# Fitting a minibinder to the surface of DesR

The surface we're looking at belongs to DesR, the response regulator of a two-component system. It is a largely hydrophobic patch of valine, alanine, leucine and proline, built from helices and loops, with charged residues around its rim. An 80-residue minibinder covers it with its first and third helices.

Here is the target: MAVIRVALAHRGTLVRGALAAVLARENDLDVVAELDRSEDVLHVAGRRPHVVLLDPQLPGRIRIEDLCRKLTGPGVLVLIDHEAIAATSLALVKQAPRIGLIATDATTDQLVQAVRDVAKGLPVVDVRLAVAALKAGDNPLTDRECEVLRQVTTGATAQEIARTLSLSAGTVRNYLSRILAKTGARSRIEAIRKAQDAGWI

And here is the starting binder: SAQEGRELSDLADALKTEIRKLKRQGALTAAQADDLISRTDALQAYAGSPDQAIVDAVRFGLTEIFYRVMPVRHEARQRQ

Structure prediction before any mutation:
């Protein structure tokens, strides 16, 4: 009967304490560290954790993607709000299967089982997170193209958009043409729908 | 549960859509894409099972395919 050593890294003191209490009730889990900054997590190897339970919004000097890449020994289980999927979450997926993804609205039983599965090297992802990640694409639109397309959603004419963005009307029409090409849309309405569905605007 | 089965079927559909896209982009070979789609279809057929052990196996299998597909998508998008 092996004990799974867990390091818990979360920004919120109350939430971190509650998570630690949940995990500590299990006779096969041992919380060996509680951390609230990314740079402190780099030193967790001295505690020999099998699993790091990680808040992707953990403050500190080290980006979460880089932190996960540097944590080569333990499995990593990341707590993600499935209603606020971000580019950070998608970048972490490429380090699979070592990185597990669980939703913040998981039950305590789901959390405990996810920790056990990650410790065994099993793939873990909340199905709703996985669907959201697959539907969310890298945004093919530039920032300027997004600004133009957002203005179209208000019903602004090319001339109105040009004035708002300090561009010529011809330049705005060129942006709209590129937006249609990049989105694969046959109309401005379709481009708006595709961009909104993908979360680009 | 019935909700879990629907969620797993949604995941399978989303995976197949992405695999077909990666095939069109040349990021997956036809053989790779056809294999992944076939495996996804086979798992999806059991997503609605009343047997939780079967549902768990479907979930693990689709999760494994997800983790195979996403790095390929990431690499392909870096080239756009």
């Amino acid at each position: 009967m092996a004990v799974i050593r867990v390091a818990l890294a979360h920004r919120g003191t109350l939430v971190r304490g509650a998570l630690a209490a949940v995990l500590a009730r299990e006779n096969d889990l041992d919380v060996v560290a509680e951390l609230d900054r990314s740079e402190d997590v780099l030193h967790v190897a001295g505690r020999r954790p099998h699993v790091v339970l990680l808040d992707p919004q953990l403050p500190g000097r080290i980006r979460i993607e880089d932190l996960c890449r540097k944590l080569t020994g333990p499995g990593v289980l990341v707590l993600i709000d499935h209603e606020a999927i971000a580019a950070t979450s998608l970048a972490l997926v490429k380090q699979a299967p070592r990185i597990g993804l669980i939703a913040t609205d998981a039950t305590t039983d789901q959390l405990v089982q996810a920790v056990r599965d990650v410790a065994k090297g099993l793939p873990v992802v909340d199905v709703r997170l996985a669907v959201a990640a697959l539907k969310a694409g890298d945004n093919p639109l530039t920032d300027r193209e997004c600004e133009v397309l957002r203005q179209v959603t208000t019903g602004a004419t090319a001339q109105e958009i040009a004035r708002t963005l300090s561009l010529s009307a011809g330049t705005v029409r060129n942006y709209l043409s590129r937006i249609l090409a990049k989105t694969g849309a046959r109309s401005r309405i379709e481009a708006i729908r595709k961009a909104q569905d993908a979360g680009w605007i | 549960s019935a909700q879990e089965g629907r969620e797993l079927s949604d995941l399978a559909d989303a995976l197949k859509t992405e695999i077909r896209k990666l095939k069109r982009q040349g990021a997956l070979t036809a053989a790779q894409a056809d294999d992944l789609i076939s495996r996804t279809d086979a798992l999806q057929a059991y997503a609605g099972s009343p047997d939780q052990a079967i549902v768990d196996a479907v979930r693990f299998g689709l999760t494994e395919i997800f983790y195979r597909v996403m790095p390929v998508r990431h690499e392909a998008r870096q080239r756009q």

Every structure and every effect on binding I describe is computed, and none has been tested at the bench.

At the start, binder helix 1 lays L8, L11, A14 and L15 along the target helix that runs from V127 to L134. Helix 3 sets F66 among the target's V93, V125, A130, A133 and L134, while the binder's R73 reaches for nearby backbone. Throughout, positions up to 80 are the binder's, and higher ones are the target's.

A script chooses the mutations, making each candidate from the best design so far, which I'll call the parent.

## The middle of the patch and its neighboring loop

We begin with F66H+R77N, whose predicted interaction loses a great deal of strength against the parent. The candidate can't be placed reliably on the target. In the parent, F66 sits among hydrophobic side chains, whereas R77 only grazes the target's G137 and D138. I suspect the more polar histidine suits those greasy surroundings poorly, though the pair doesn't isolate it.

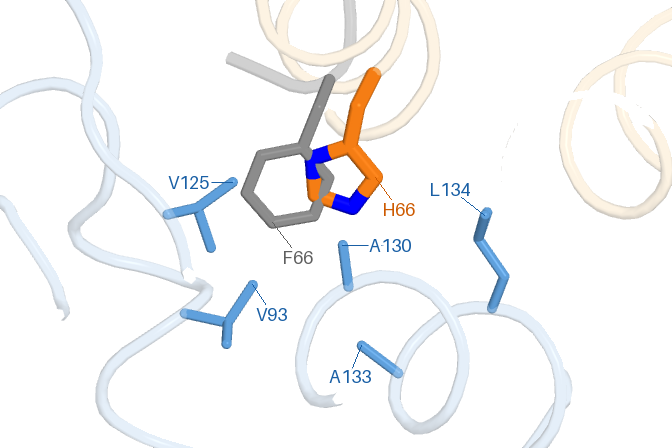
F66H beside target V93, V125, A130, A133 and L134, with the old side chain gray, the new one orange and the target's residues blue. Each close-up shows one of several predicted models, with close polar atoms joined by dashes; the text counts only contacts that most of the models share.

In the modeling, L11I+R77L appears to compromise binding severely, and no dependable pose emerges. The parent's L11 rests on target V127, A130 and V131. Isoleucine is just as hydrophobic but branches closer to the backbone, so shape may matter here, unless losing R77 is responsible.

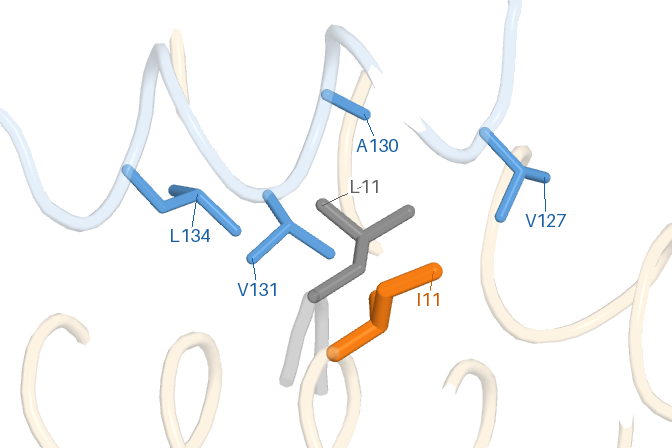
L11I with target V127, A130, V131 and L134.

If I had to sum up the prediction for L11N+F66Q, it'd be much worse. Both mutations put polar amides where hydrophobic side chains meet the target around A130. We have no trustworthy complex to inspect, but burying amides without hydrogen-bond partners is generally costly.

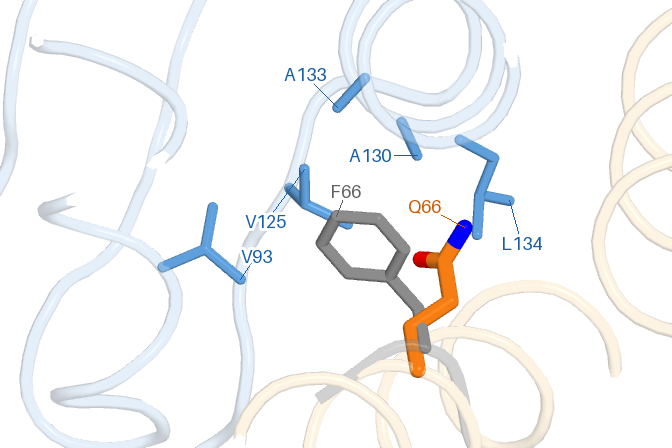
F66Q, laid onto the parent's pose, with target V93, V125, A130, A133 and L134.

The modeled interaction of R73Y+R77K loses strength against the parent. R73 hydrogen-bonds to the backbone of target A133, L134 and A136; tyrosine instead lies against G137 and bonds to its backbone. K77 stays marginal, like the arginine before it. Perhaps tyrosine is a poorer match for the exposed carbonyls at the end of the target helix.

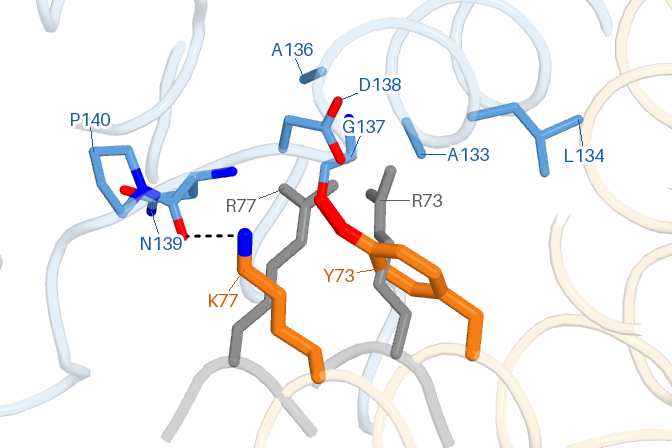
R73Y+R77K with target A133, L134 and the stretch from A136 to P140.

## Along the target helix

By the calculation, L15F+R59K appears to weaken binding drastically. In the parent, L15 touches target L134 and R59 leans on V127. The candidate's placement is too uncertain to read, so I can't tell whether the bulky ring crowds the interface, lysine packs less well, or both.

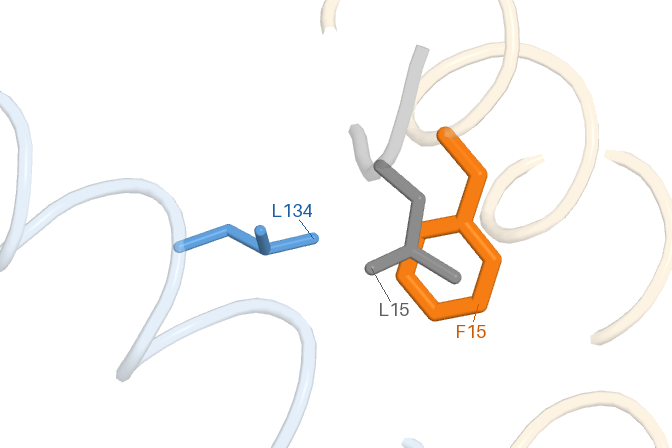
L15F next to target L134.

In a word, the forecast for A14R+E64L is worse. R14 keeps alanine's contact with target L134 and adds K135, while L64 settles onto P123, which glutamate only brushes. So there is more packing, but arginine also brings a positive charge close to K135, and repulsion may outweigh the gain. Our parent is still the starting design.

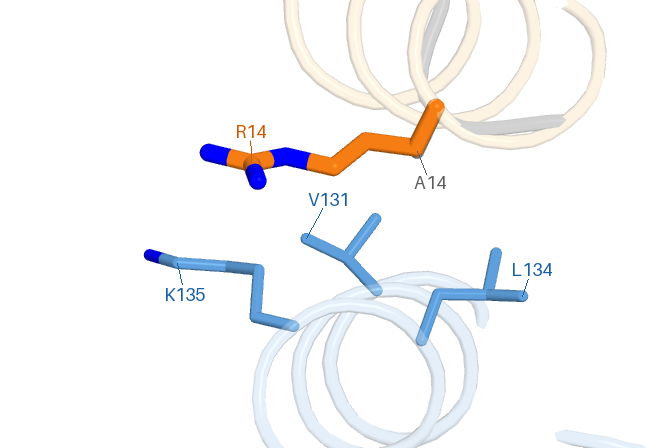
A14R with target V131, L134 and K135, the old binder laid onto the new pose.

## The P123 loop and the flanks of the helix

With E18M+T63I, the predicted interaction gains strength, and this candidate becomes the parent. M18 touches target L134, as glutamate does. I63 keeps threonine's contacts with P123 and V125, though not V124. Both mutations give hydrophobic target residues a less polar neighbor, which plausibly makes burial cheaper, but I can't divide the credit.

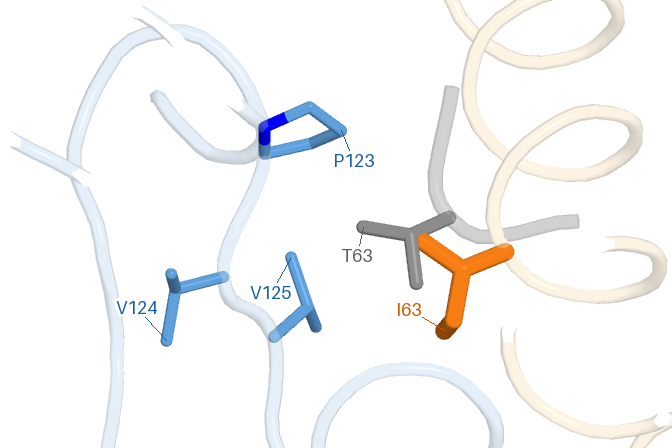
T63I with target P123, V124 and V125.

Going by the model, E7A+D10F appears to compromise binding. E7 lies against target R128; alanine loses that contact and merely skims V127. F10 makes hardly more of V131 than aspartate does. The candidate seems to give up packing while adding a ring that finds little to do.

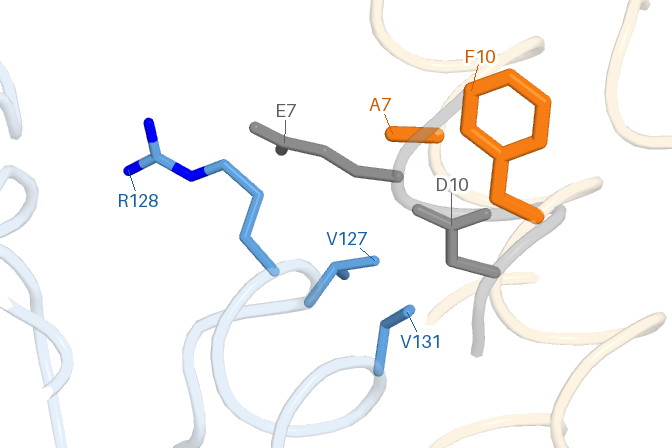
E7A+D10F with target V127, R128 and V131.

My summary of F66S+R73Y, as computed, is far worse. No convincing bound arrangement turns up. Serine removes the ring covering target V125, A130, A133 and L134, and tyrosine replaces the arginine bonded to the A133 and L134 backbone. The earlier R73Y candidate suffers less, which points toward F66S, although the parents and accompanying mutations differ.

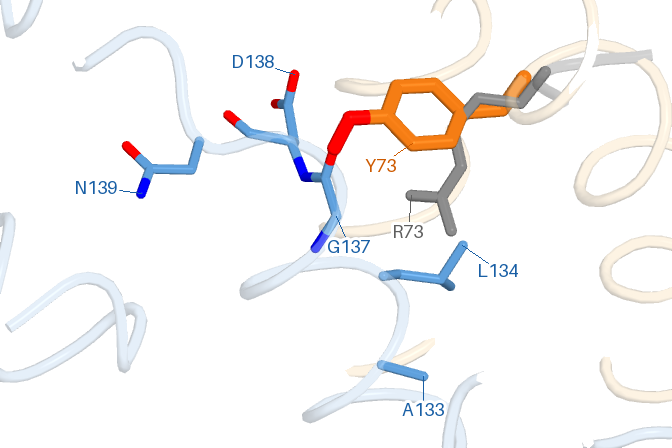
R73Y with target A133, L134, G137, D138 and N139.

The modeled interaction of E7W+R73N keeps about the strength of the parent, which stays in place. Tryptophan preserves the packing against target R128. N73 trades backbone hydrogen bonds at A133 and L134 for bonding to G137. Meanwhile, the binder's M18 reaches G137 and D138, and its K21 bonds to the G137 backbone, which may make up for the missing arginine.

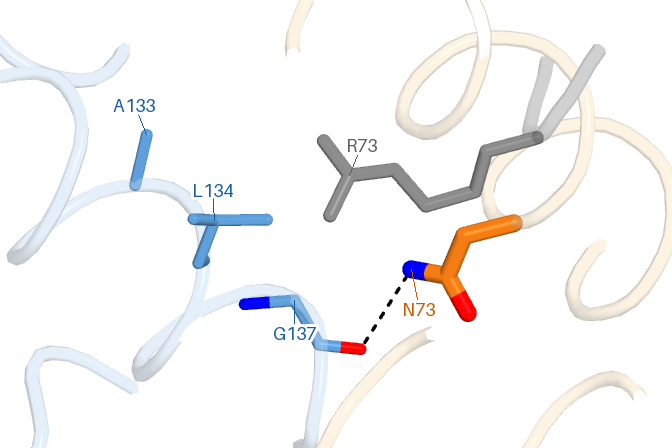
R73N with target A133, L134 and G137.

According to the prediction, A14Y+E64Q appears to hurt binding. Tyrosine spreads from target L134 onto V131 and K135, while position 64 remains at the fringe of P123. These contacts don't explain the loss. Still, both candidates that enlarge A14 fall behind, and both also remove the charge of E64.

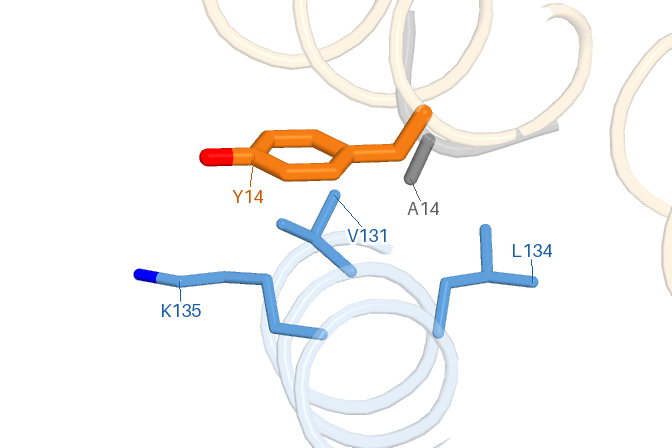
A14Y with target V131, L134 and K135.

## The rim and beyond

If I had to sum up the prediction for D10E+Y67I in a word, it'd be better, so we carry both forward. With one more methylene, E10 packs against target V131 and forms a salt bridge with K135. Y67, despite its broad contacts in the starting design, rests only on P97 in this parent; isoleucine meets both A96 and P97. The charge pairing, the hydrophobic fit, or both could be helping.

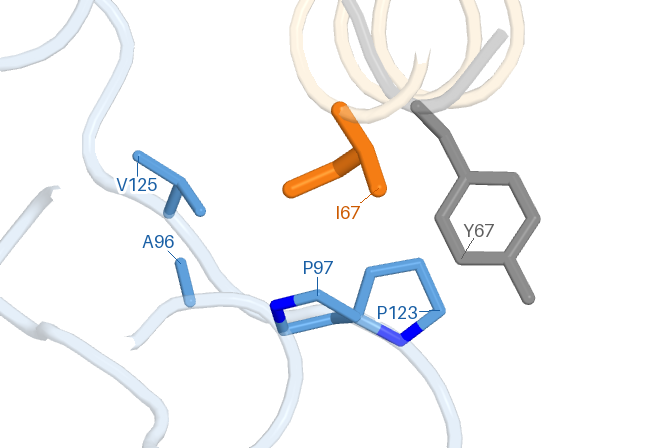
Y67I with target A96, P97, P123 and V125.

The computed interaction of D13N+Y46F gains strength over the parent, and this candidate takes its place. Neither position, on binder helices 1 and 2 respectively, has a consistent target contact before or after, so the interface offers no explanation. An effect on the binder's charge or fold is possible, but that's conjecture.

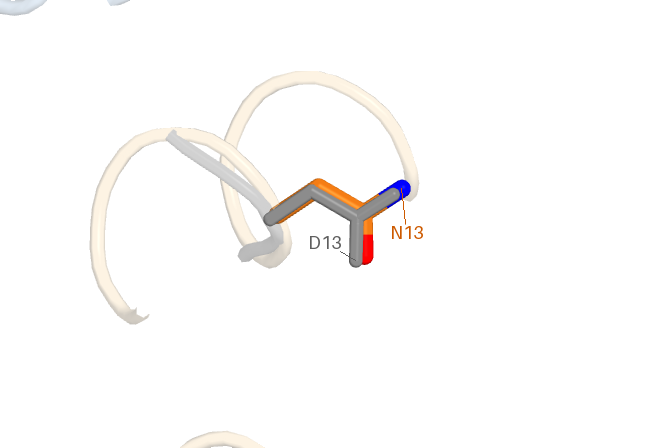
D13N, with no target residue near enough to be drawn.

## Around A130 and the end of the target helix

In the calculation, L11R+F66I appears to undermine binding badly, leaving no credible pose. Arginine brings a charge to the position facing target V127, A130 and V131. Isoleucine stays hydrophobic but lacks the broad ring that spans V93, A130, A133 and L134. Either could disrupt the center of the interface.

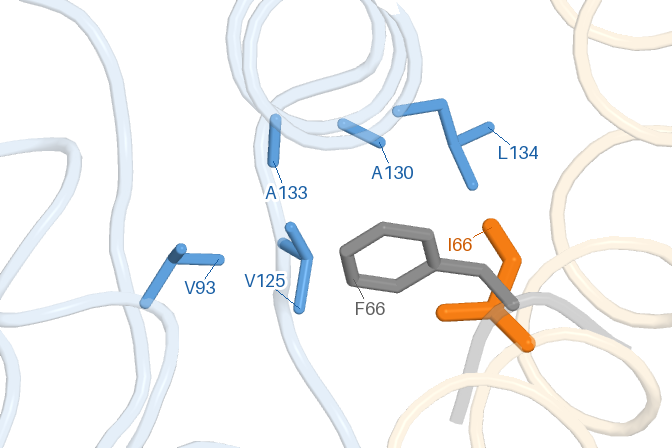
F66I, laid onto the parent's pose, with target V93, V125, A130, A133 and L134.

For I63L+R73H, my one-word reading of the model is worse. Leucine still meets target V125, and histidine keeps the G137 contact but drops the backbone bonds to A133 and L134. Helix 3 also rearranges its contacts: F60 leaves P123, I67 moves from A96 to P123, and M70 and H74 pick up L134 and K94. Either the lost bonds or the altered packing might be responsible.

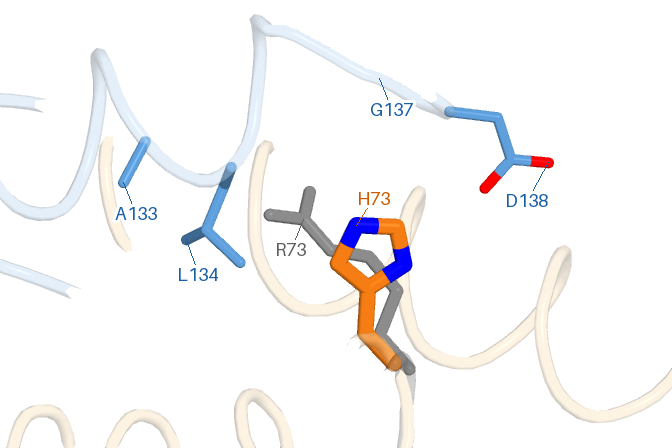
R73H with target A133, L134, G137 and D138.

With E7R+R77A, the predicted interaction holds roughly the parent's strength, and we keep the parent. R7 still lies against target R128, now with like charges close together. A77 retains the D138 contact while removing a positive charge near K94. One repulsion may offset the other, or neither may matter much at the rim.

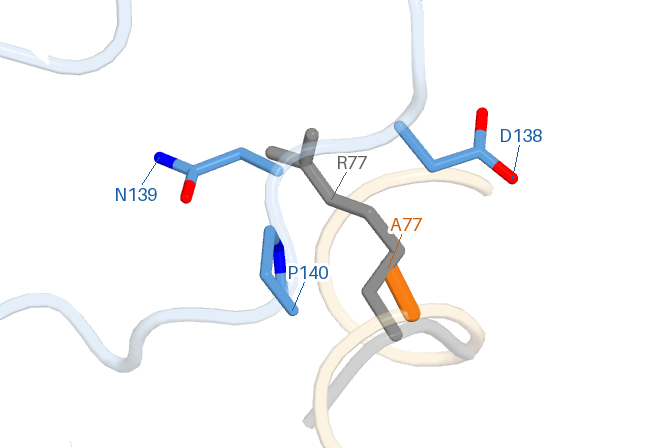
R77A with target D138, N139 and P140, the old binder laid onto the new pose.

As modeled, R59Q+R73H appears to be neutral, so neither mutation is kept. Glutamine maintains the contact with target V127. Histidine again loses the A133 and L134 backbone bonds, while binder K21 bonds to the G137 backbone and M70 and H74 gain L134 and K94. So R73H can be tolerated, which casts some suspicion on I63L in the earlier pairing.

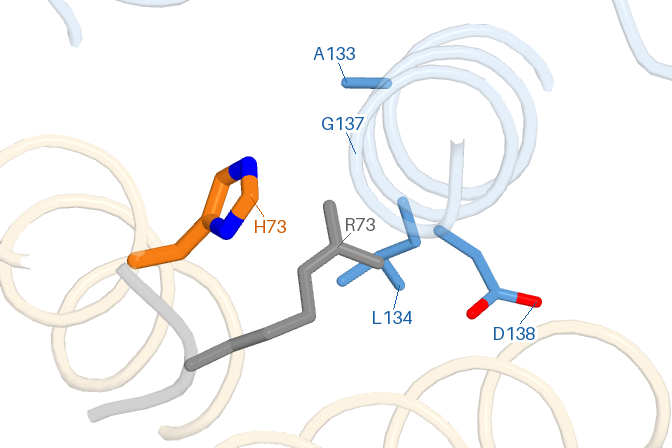
R73H beside target A133, L134, G137 and D138.

## The whole interface

The best design is the D13N+Y46F candidate, which in full carries D10E+D13N+E18M+Y46F+T63I+Y67I. It is predicted to bind far better than the start, with a confidently modeled interface.

Here is its sequence: SAQEGRELSELANALKTMIRKLKRQGALTAAQADDLISRTDALQAFAGSPDQAIVDAVRFGLIEIFIRVMPVRHEARQRQ

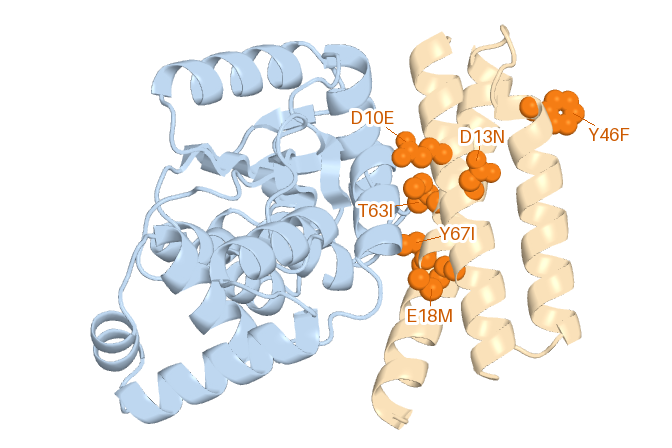
The final complex, with the target pale blue, the binder pale orange and side chains that differ from the start as orange spheres.

So what does DesR want from a binder? The predictions favor a hydrophobic center, with binder L11 against target V127, A130 and V131, and F66 across V93, A130, A133 and L134. Every candidate altering either falls far behind, as does the one altering L15, though always with a second mutation present.

Around that center, they favor nonpolar side chains: methionine at 18 against L134, isoleucine at 63 against V125, and isoleucine at 67 against A96 and P97. At the rim, they favor glutamate at 10, long enough to reach K135. These all arrive in pairs, as do N13 and F46 away from the interface, so their individual worth is unsettled.

There is more latitude at binder positions 7, 59 and 77. Arginine at 73 suits the target backbone, although candidates with asparagine or histidine can hold level when other contacts form. The predictions argue against polar or reshaped side chains at 11 and 66 and, more tentatively, against extra bulk at 14 and 15, a positive charge beside K135, or a side chain at 7 too short to reach R128.